# Design review: a minibinder for a Harpellales Velvet domain-containing protein

Target, a Velvet domain-containing protein from Harpellales (possibly one domain of it): MIGVDFRYELKILQEPVRARMCGFGSKDRRPITPPPILKLCVYDSYNNNVDIRLLSNTDFTVMATIWSEDMSEPLDLVKQRSTDDPMERTFIDPMLKNLVGSTITNGEILKDLDNKLGMFFIFNDLSIRKSGNYRIKFSLMCIEMMISVKLTLQTKVLASVFSKVVSVYPAKNFPGVVESSPLSVCFAKQGVKIHVRKENMIPK

Starting design, an 81-residue minibinder: DDEAISEEDLKEIMKLMEEVLELLSKLAKTSKDRKYLIKAVQKFLVIMDELRQPKAIDIAAEEMKELIEEIKEYLEKMKKQ

A model of the two together, with the target as the first chain:
């Protein structure tokens, strides 16, 4: 059970920086680079850190949503535009989701670079369809399930945070992926599914 | 842009929501795989969040139908074990 006096804070330890737009194709995903990594911090009423292991039975989750650069409005939906050829545009009309992939993830208990345990949220599979400048809002939630005659779900948003600006480029203008961070390598060595270059995984 | 959801669309989405909840309940009662249950619940929550925007109702309906098929396929696979 979540403590009623606890204060929750999400910190972004690895900011998403940029992405190559994935467009409107069915399978071509271009993940945001680097993959966002967040840490949950929990404080009691005396503002002391709560040991995250005491909360291991709670299903903490973080949902990612996509917003305007000035954080004023969600930009969840985009319309697929046809080419400049007017003869082709009549068949592309439905709204599609702008942020695609694994937009919700569980917390994982992992060791950081200082060998200290924490609860982290890794988004290794986020893509953005349309070019532009955005911010991603991360919302921490607790999922409570009760099963009787039917399943009852209750959720609360406990904290939220916006990313820095994420720049999404057409393919021809994309400056390239961000190199794997030490934190990403650290988590990959602990078995987290996070994309790192093979060179970073080879012991020296 | 505050477009209202039509009564027909509302009835369809509520029917799909009810079916998803029935399948999630069945999964929770019969499956030992809590990880799969949590993933299925999370997909449902993402879809519910989309419904904050009336313009997303067709997307949400399609995603619910996909989730329904996914859970049914999973439950059918578990029967063969």
């Amino acid at each position: 059970m979540i403590g009623v006096d606890f204060r929750y804070e999400l910190k972004i330890l690895q900011e998403p920086v940029r992405a190559r737009m994935c467009g409107f194709g069915s399978k071509d995903r271009r993940p945001i680079t680097p993959p966002p990594i967040l840490k949950l911090c929990v404080y009691d009423s005396y503002n002391n850190n709560v040991d995250i292991r005491l909360l291991s039975n709670t299903d903490f989750t973080v949902m990612a949503t996509i917003w305007s650069e000035d954080m004023s409005e969600p930009l969840d939906l985009v319309k697929q535009r046809s080419t400049d050829d007017p003869m082709e545009r009549t068949f592309i009309d439905p709204m599609l989701k702008n942020l695609v992939g694994s937009t919700i993830t569980n917390g994982e208990i992992l060791k950081d670079l200082d060998n200290k345990l924490g609860m982290f949220f890794i988004f290794n599979d986020l893509s953005i369809r349309k070019s532009g400048n955005y911010r991603i809002k991360f919302s921490l939630m607790c999922i409570e399930m009760m099963i009787s005659v039917k399943l009852t779900l209750q959720t609360k948003v406990l904290a939220s945070v916006f990313s820095k600006v994420v720049s999404v480029y057409p393919a021809k203008n994309f400056p390239g992926v961000v190199e794997s961070s030490p934190l990403s390598v650290c988590f990959a060595k602990q078995g987290v599914k996070i994309h790192v270059r093979k060179e970073n995984m080879i012991p020296k | 842009d505050d477009e209202a959801i039509s009564e027909e669309d509302l009835k369809e989405i509520m029917k799909l929501m009810e079916e998803v909840l029935e399948l999630l309940s069945k999964l929770a009662k019969t499956s030992k795989d809590r990880k799969y249950l949590i993933k299925a619940v999370q997909k449902f929550l993402v879809i519910m969040d989309e419904l904050r925007q009336p313009k997303a109702i067709d997307i949400a309906a399609e995603e619910m139908k996909e989730l329904i098929e996914e859970i049914k396929e999973y439950l059918e696979k578990m029967k063969k074990q």

The site combined a largely hydrophobic stretch of strands and loops, including target Met63, Ile104, Ile143, Met145, Leu151 and Leu153, with the charged target residues Asp59, Asp76 and Lys97. The starting binder laid its second helix across this surface. Its first helix met the target around Ile147 and Leu151, and its third around Met95, Leu96 and Lys97.

All structures and binding effects described here were computed, and none was measured. Each candidate carried replacements in the binder and was compared with the current lead, initially the starting design.

## 1. Positions 53 and 59

Gln53 to Ser, together with Ile59 to Arg, gave a far poorer predicted binder. Gln53, in a loop, had hydrogen-bonded to target Asp76, while Ile59, on the third helix, had rested against target Met95, Leu96 and Lys97. The candidate could not be placed reliably on the target. A shorter reach at 53 or a positive charge near the target's lysine might have been responsible.

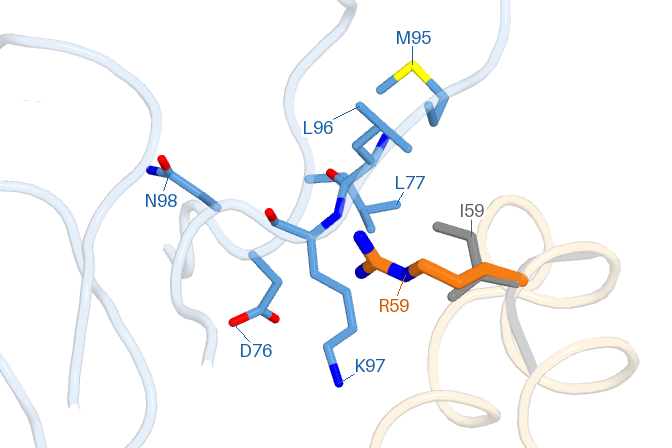
Ile59 to Arg, laid onto the earlier pose near target Met95, Leu96 and Lys97, with the old side chain gray, the new one orange and target residues blue. Only one of the repeated predictions is pictured each time, with dashes for its possible hydrogen bonds; the text goes by what most predictions agree on, which may be fewer bonds.

## 2. Position 63

Glu63 to Arg came out far behind in the prediction. This third-helix glutamate had formed a salt bridge with target Lys97, and the candidate had no dependable pose. Reversing the charge probably turned attraction into repulsion.

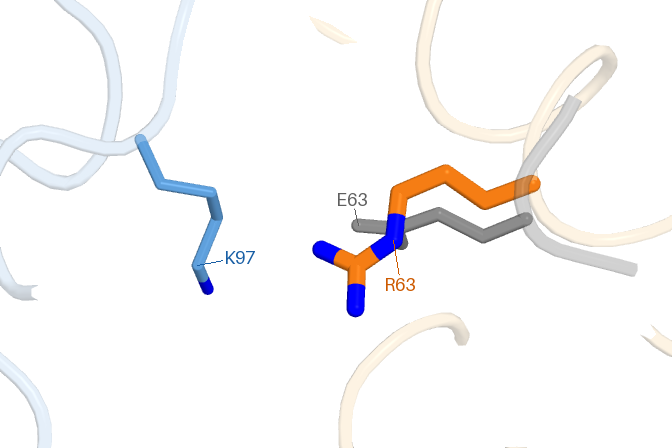
Glu63 to Arg, beside target Lys97.

## 3. Position 25

Ser25 to Gly left the modelled interaction about the same. The serine, on the first helix, had hydrogen-bonded to the backbone of target Leu151, which glycine only grazed. That bond apparently contributed little, and the lead kept its serine.

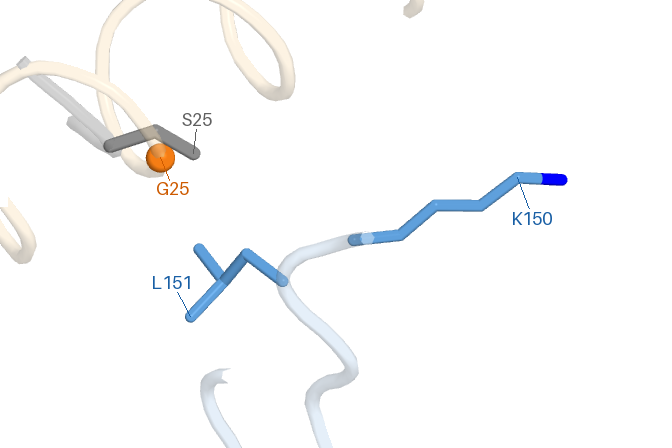
Ser25 to Gly, with target Lys150 and Leu151.

## 4. Position 45

With Leu45 to Ile, the modelled interaction got stronger, and this candidate became the current lead. Both side chains packed from the second helix against target Ile143 and Thr155, while binder Arg52 lost its salt bridge to target Asp76. These contacts did not explain the gain, though isoleucine's branching near the backbone may have fitted the surface more closely.

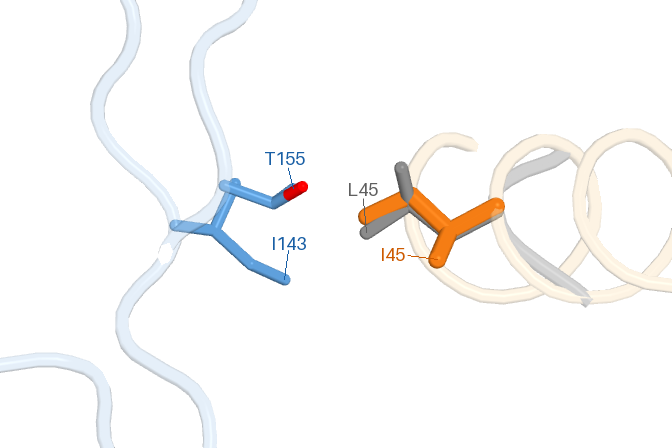
Leu45 to Ile, next to target Ile143 and Thr155.

## 5. Position 41

Val41 to Ile made no appreciable difference to predicted binding. In the current lead, this second-helix valine touched target Leu153, and isoleucine also reached target Ile143 and Met145. The patch seemed to accept the extra carbon without rewarding it, so valine stayed.

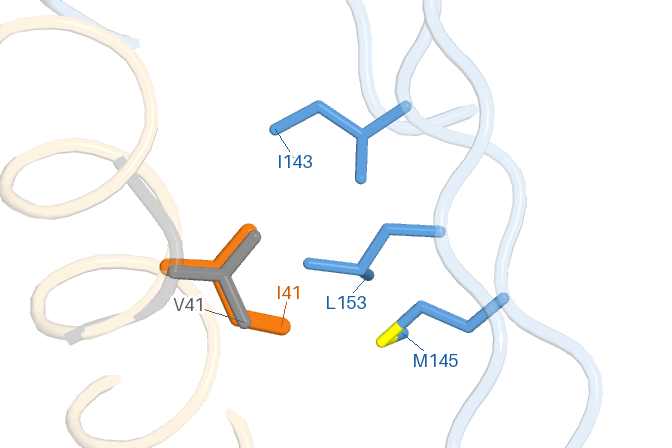
Val41 to Ile, among target Ile143, Met145 and Leu153.

## 6. Position 49

Asp49 to Tyr produced a better predicted binder and was carried forward. The second-helix aspartate had touched only target Met63. Tyrosine covered target Met63, Thr65 and Asp76 and hydrogen-bonded to the last, while binder Ile38 regained contact with target Asp59. An aromatic ring plausibly suited the methionine better than a carboxylate did, and the replacement also removed a negative charge near target Asp76.

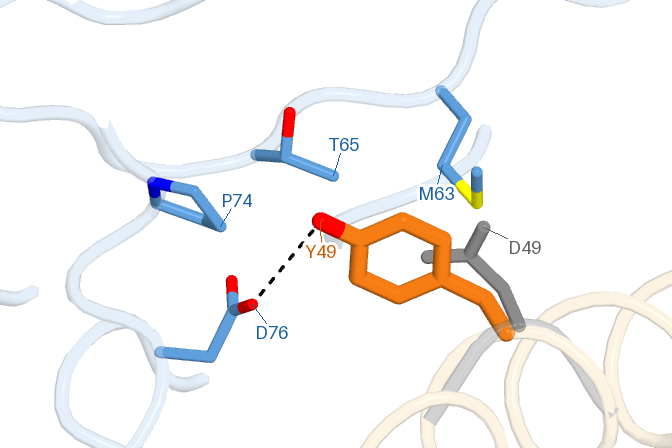
Asp49 to Tyr, with target Met63, Thr65, Pro74 and Asp76.

## 7. Position 49

Tyr49 to Ser weakened the modelled interaction. Serine kept the contact with target Met63 but reached neither Thr65 nor Asp76, and a new contact between binder Leu24 and target Leu151 did not compensate. A neutral, hydroxyl-bearing side chain was apparently not enough, which pointed to tyrosine's size.

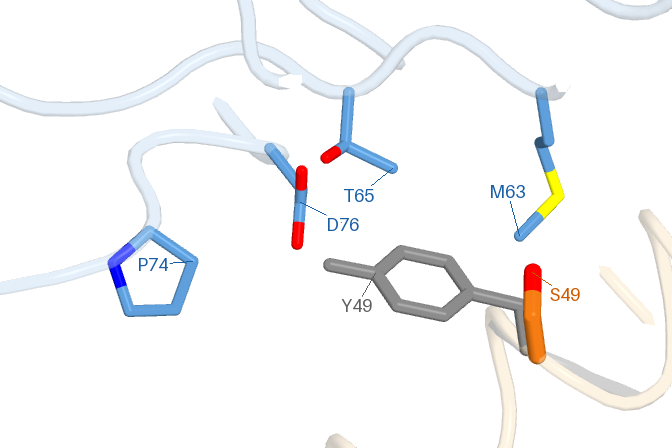
Tyr49 to Ser, shown with target Met63, Thr65, Pro74 and Asp76.

## 8. Positions 34 and 46

The candidate combining Arg34 to Val and Val46 to Ile came out behind in the prediction. On the second helix, position 34 lost its salt bridge with target Asp59 and made no lasting contact, while position 46 still lay against target Ile104. Binder Gln42 and Gln53 also stopped packing against target Thr61 and Leu77, respectively. The missing salt bridge was a plausible cause, but neither replacement was tested alone.

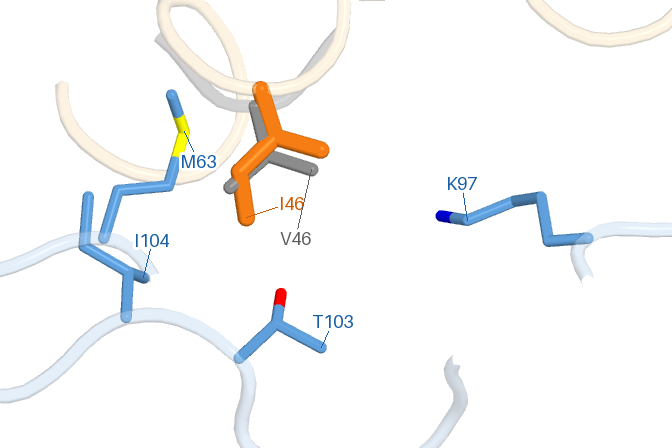
Val46 to Ile, near target Met63, Lys97, Thr103 and Ile104.

## 9. Position 49

Tyr49 to Gln was a poorer predicted binder than the current lead. Like aspartate and serine, glutamine touched only target Met63, and binder Gln53 lost contact with target Leu77. A longer, flexible polar side chain apparently could not substitute for the ring's broad surface, so tyrosine remained.

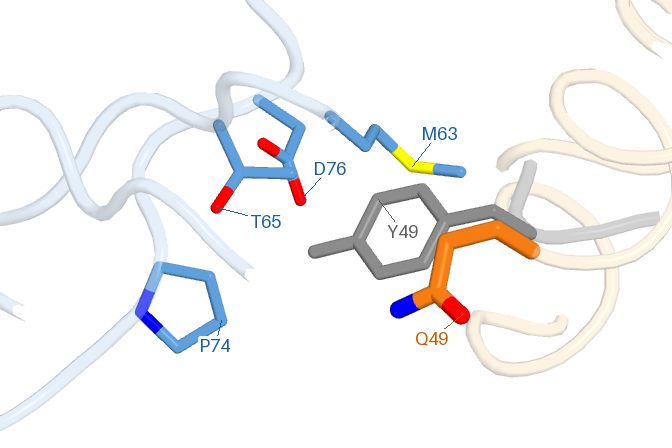
Tyr49 to Gln, alongside target Met63, Thr65, Pro74 and Asp76.

## 10. Positions 42 and 50

Gln42 to Ser with Glu50 to Asp came out level in the prediction and was not adopted. Both positions lay on the second helix. Serine gave up the hydrogen bonds to target Thr61 and Asn106 but still touched Ile104, and aspartate preserved the salt bridge to target Lys97. Unless the two effects cancelled, those hydrogen bonds mattered little and either acid served at 50.

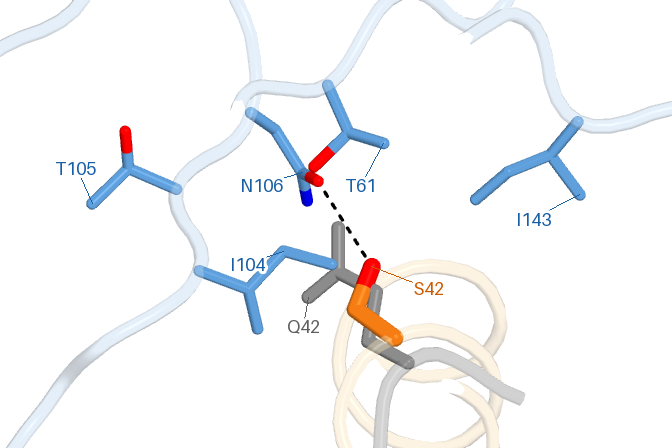
Gln42 to Ser, with target Thr61, Ile104 and Asn106.

## 11. Position 37

After Leu37 to Met, predicted binding was essentially unchanged. Either side chain packed from the second helix against target Met145, suggesting that hydrophobic groups of similar size served equally well. Leucine was retained.

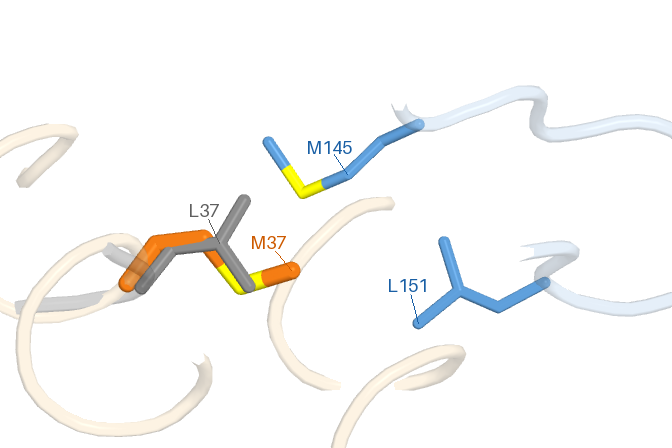
Leu37 to Met, near target Met145 and Leu151.

## 12. Positions 3 and 59

The modelled interaction got weaker with Glu3 to Phe and Ile59 to Val. Position 3, in the N-terminal loop, had no stable target contact either way. Valine at 59 kept target Lys97 but lost Met95 and Leu96. Elsewhere, binder Tyr49 and Gln53 lost target Asp76 and Leu77, respectively, while binder Ser25 picked up target Lys150. Reduced hydrophobic packing at 59 was the likelier cause, though an indirect effect of Phe3 could not be excluded.

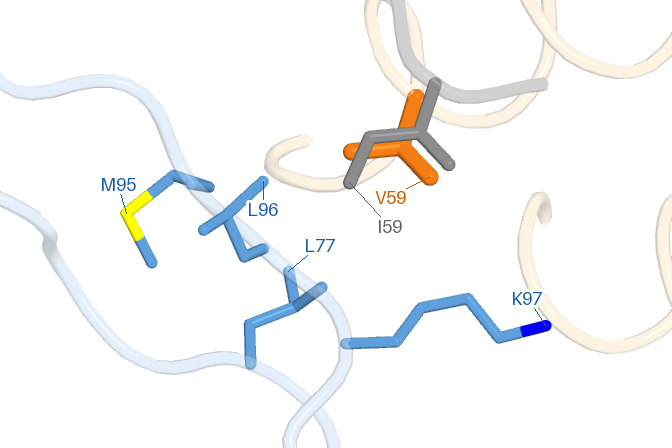
Ile59 to Val, with target Leu77, Met95, Leu96 and Lys97.

## 13. Position 25

Ser25 to Asp neither helped nor hurt in the prediction. Aspartate kept the hydrogen bond to the backbone of target Leu151 and packed against target Lys150 and Leu151, while binder Gln42 stopped packing against target Thr61. With glycine also tolerated, the position looked permissive, and serine stayed.

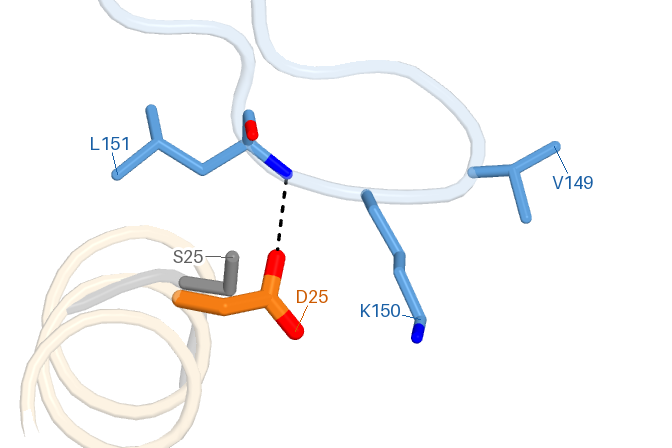
Ser25 to Asp, beside target Val149, Lys150 and Leu151.

## 14. Position 73

Glu73 to Lys gave a comparable predicted binder and was not kept. Neither residue at this third-helix position engaged the target consistently, which probably explained why the charge reversal had so little effect.

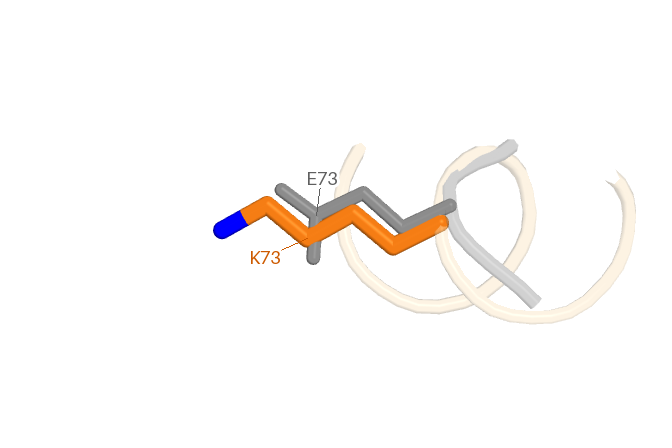
Glu73 to Lys, with no target residue close enough to draw.

## 15. Position 42

With Gln42 to Asn, the modelled interaction held steady. The shorter amide lost target Thr61 but still touched Ile104 and hydrogen-bonded to Asn106. As the serine candidate had suggested, reaching the threonine seemed optional. The lead kept glutamine.

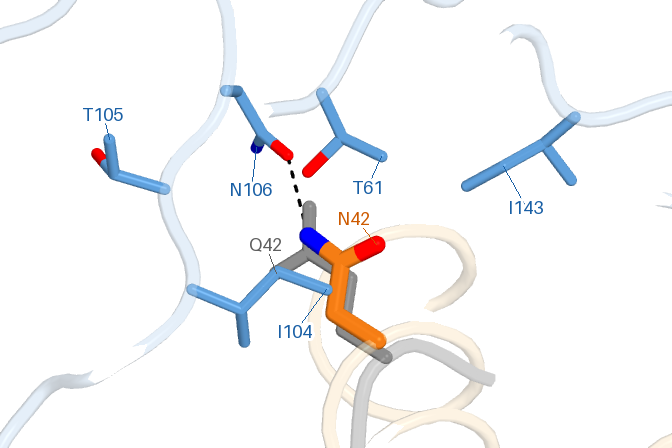
Gln42 to Asn, among target Thr61, Ile104 and Asn106.

## 16. Position 53

Gln53 to Leu roughly matched the current lead in the prediction and was not carried forward. Leucine packed against target Asp76 and Leu77 but could not form glutamine's hydrogen bond to Asp76. Binder Tyr49 lost its hold on that aspartate too. Either the packing compensated or these hydrogen bonds were worth little, so tyrosine's advantage may have come mainly from its ring.

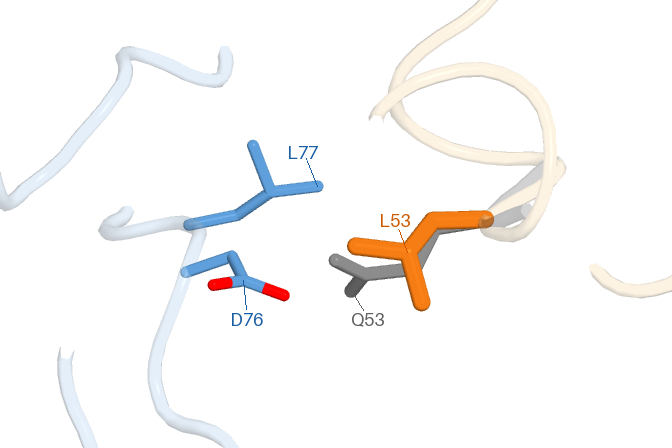
Gln53 to Leu, next to target Asp76 and Leu77.

## 17. Positions 29 and 59

Lys29 to Ile, paired with Ile59 to Glu, made the modelled interaction much weaker. On the first helix, position 29 still touched target Ile147 but lost its hydrogen bond to the backbone of target Val149. Glutamate at 59 touched target Lys97 without a salt bridge and lost Met95 and Leu96. Both ends of the interface gave up contacts, and their shares of the loss could not be separated.

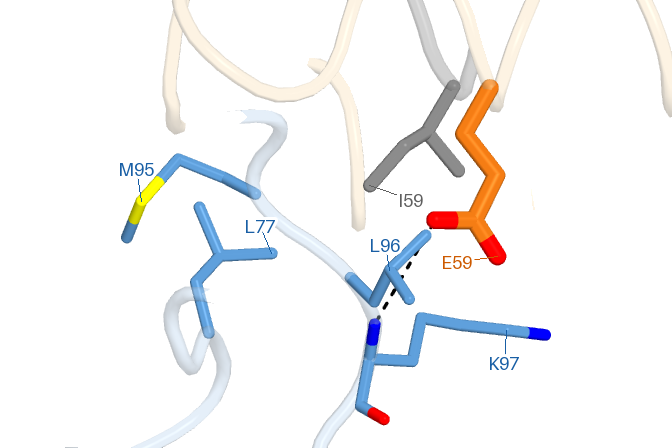
Ile59 to Glu, near target Leu77, Met95, Leu96 and Lys97.

## 18. Positions 44 and 48

Phe44 to Tyr with Met48 to Gln came out ahead in the prediction and became the current lead. On the second helix, tyrosine packed against target Leu153 as phenylalanine had, and position 48 made no lasting contact before or after. Binder Leu24 and Ile45 gained contacts with target Leu151 and Ile104, respectively, while binder Gln42 and Gln53 stopped packing against target Thr61 and Leu77. The more polar pair may have shifted the helix subtly, but the contacts offered no clear explanation, and neither replacement could be credited alone.

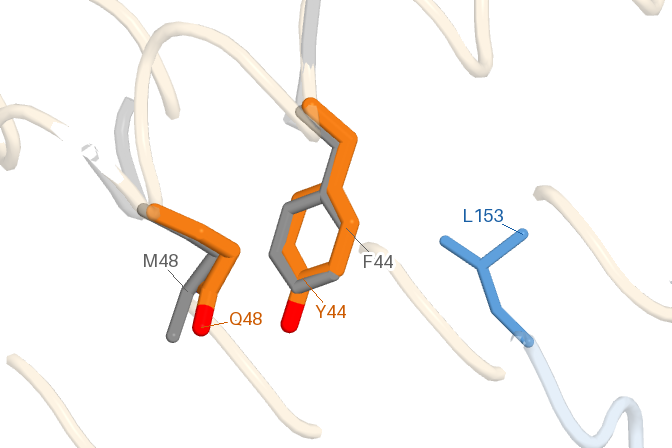
Phe44 to Tyr and Met48 to Gln, with target Leu153.

## The final design

Candidate 18 was the best overall, carrying Phe44 to Tyr, Leu45 to Ile, Met48 to Gln and Asp49 to Tyr. It was a far better predicted binder than the starting design, and its interface was modelled with confidence.

Final sequence: DDEAISEEDLKEIMKLMEEVLELLSKLAKTSKDRKYLIKAVQKYIVIQYELRQPKAIDIAAEEMKELIEEIKEYLEKMKKQ

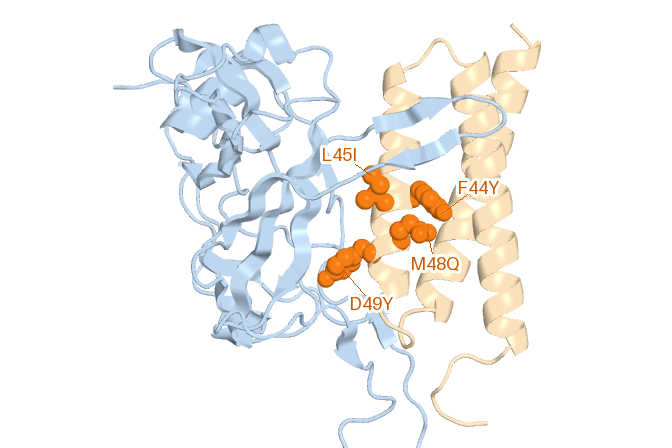
The final complex, with the target pale blue, the binder pale orange and side chains that differ from the start as orange spheres.

## What this target wants

The predictions favored a second helix presenting hydrophobic side chains to the middle of the site. Isoleucine was preferred to leucine at binder position 45, ending up against target Ile104, Met141, Ile143 and Thr155. Tyrosine at 49, over target Met63 and Thr65, outperformed aspartate, serine and glutamine. Tyr44, against target Leu153, and Gln48 were favored as a pair.

Around that center, the predictions favored acidic residues at binder positions 50 and 63, facing target Lys97. They also supported keeping binder Ile59 against target Leu96, Arg34 opposite target Asp59 and Lys29 by the backbone of target Val149, although these three were only replaced in pairs. Binder positions 25, 37, 41, 42, 53 and 73 each tolerated some substitution without predicted gain.

The changes to avoid, by these predictions, were a positive charge at 63, a smaller polar residue at 49 and, less certainly, a shorter or charged side chain at 59.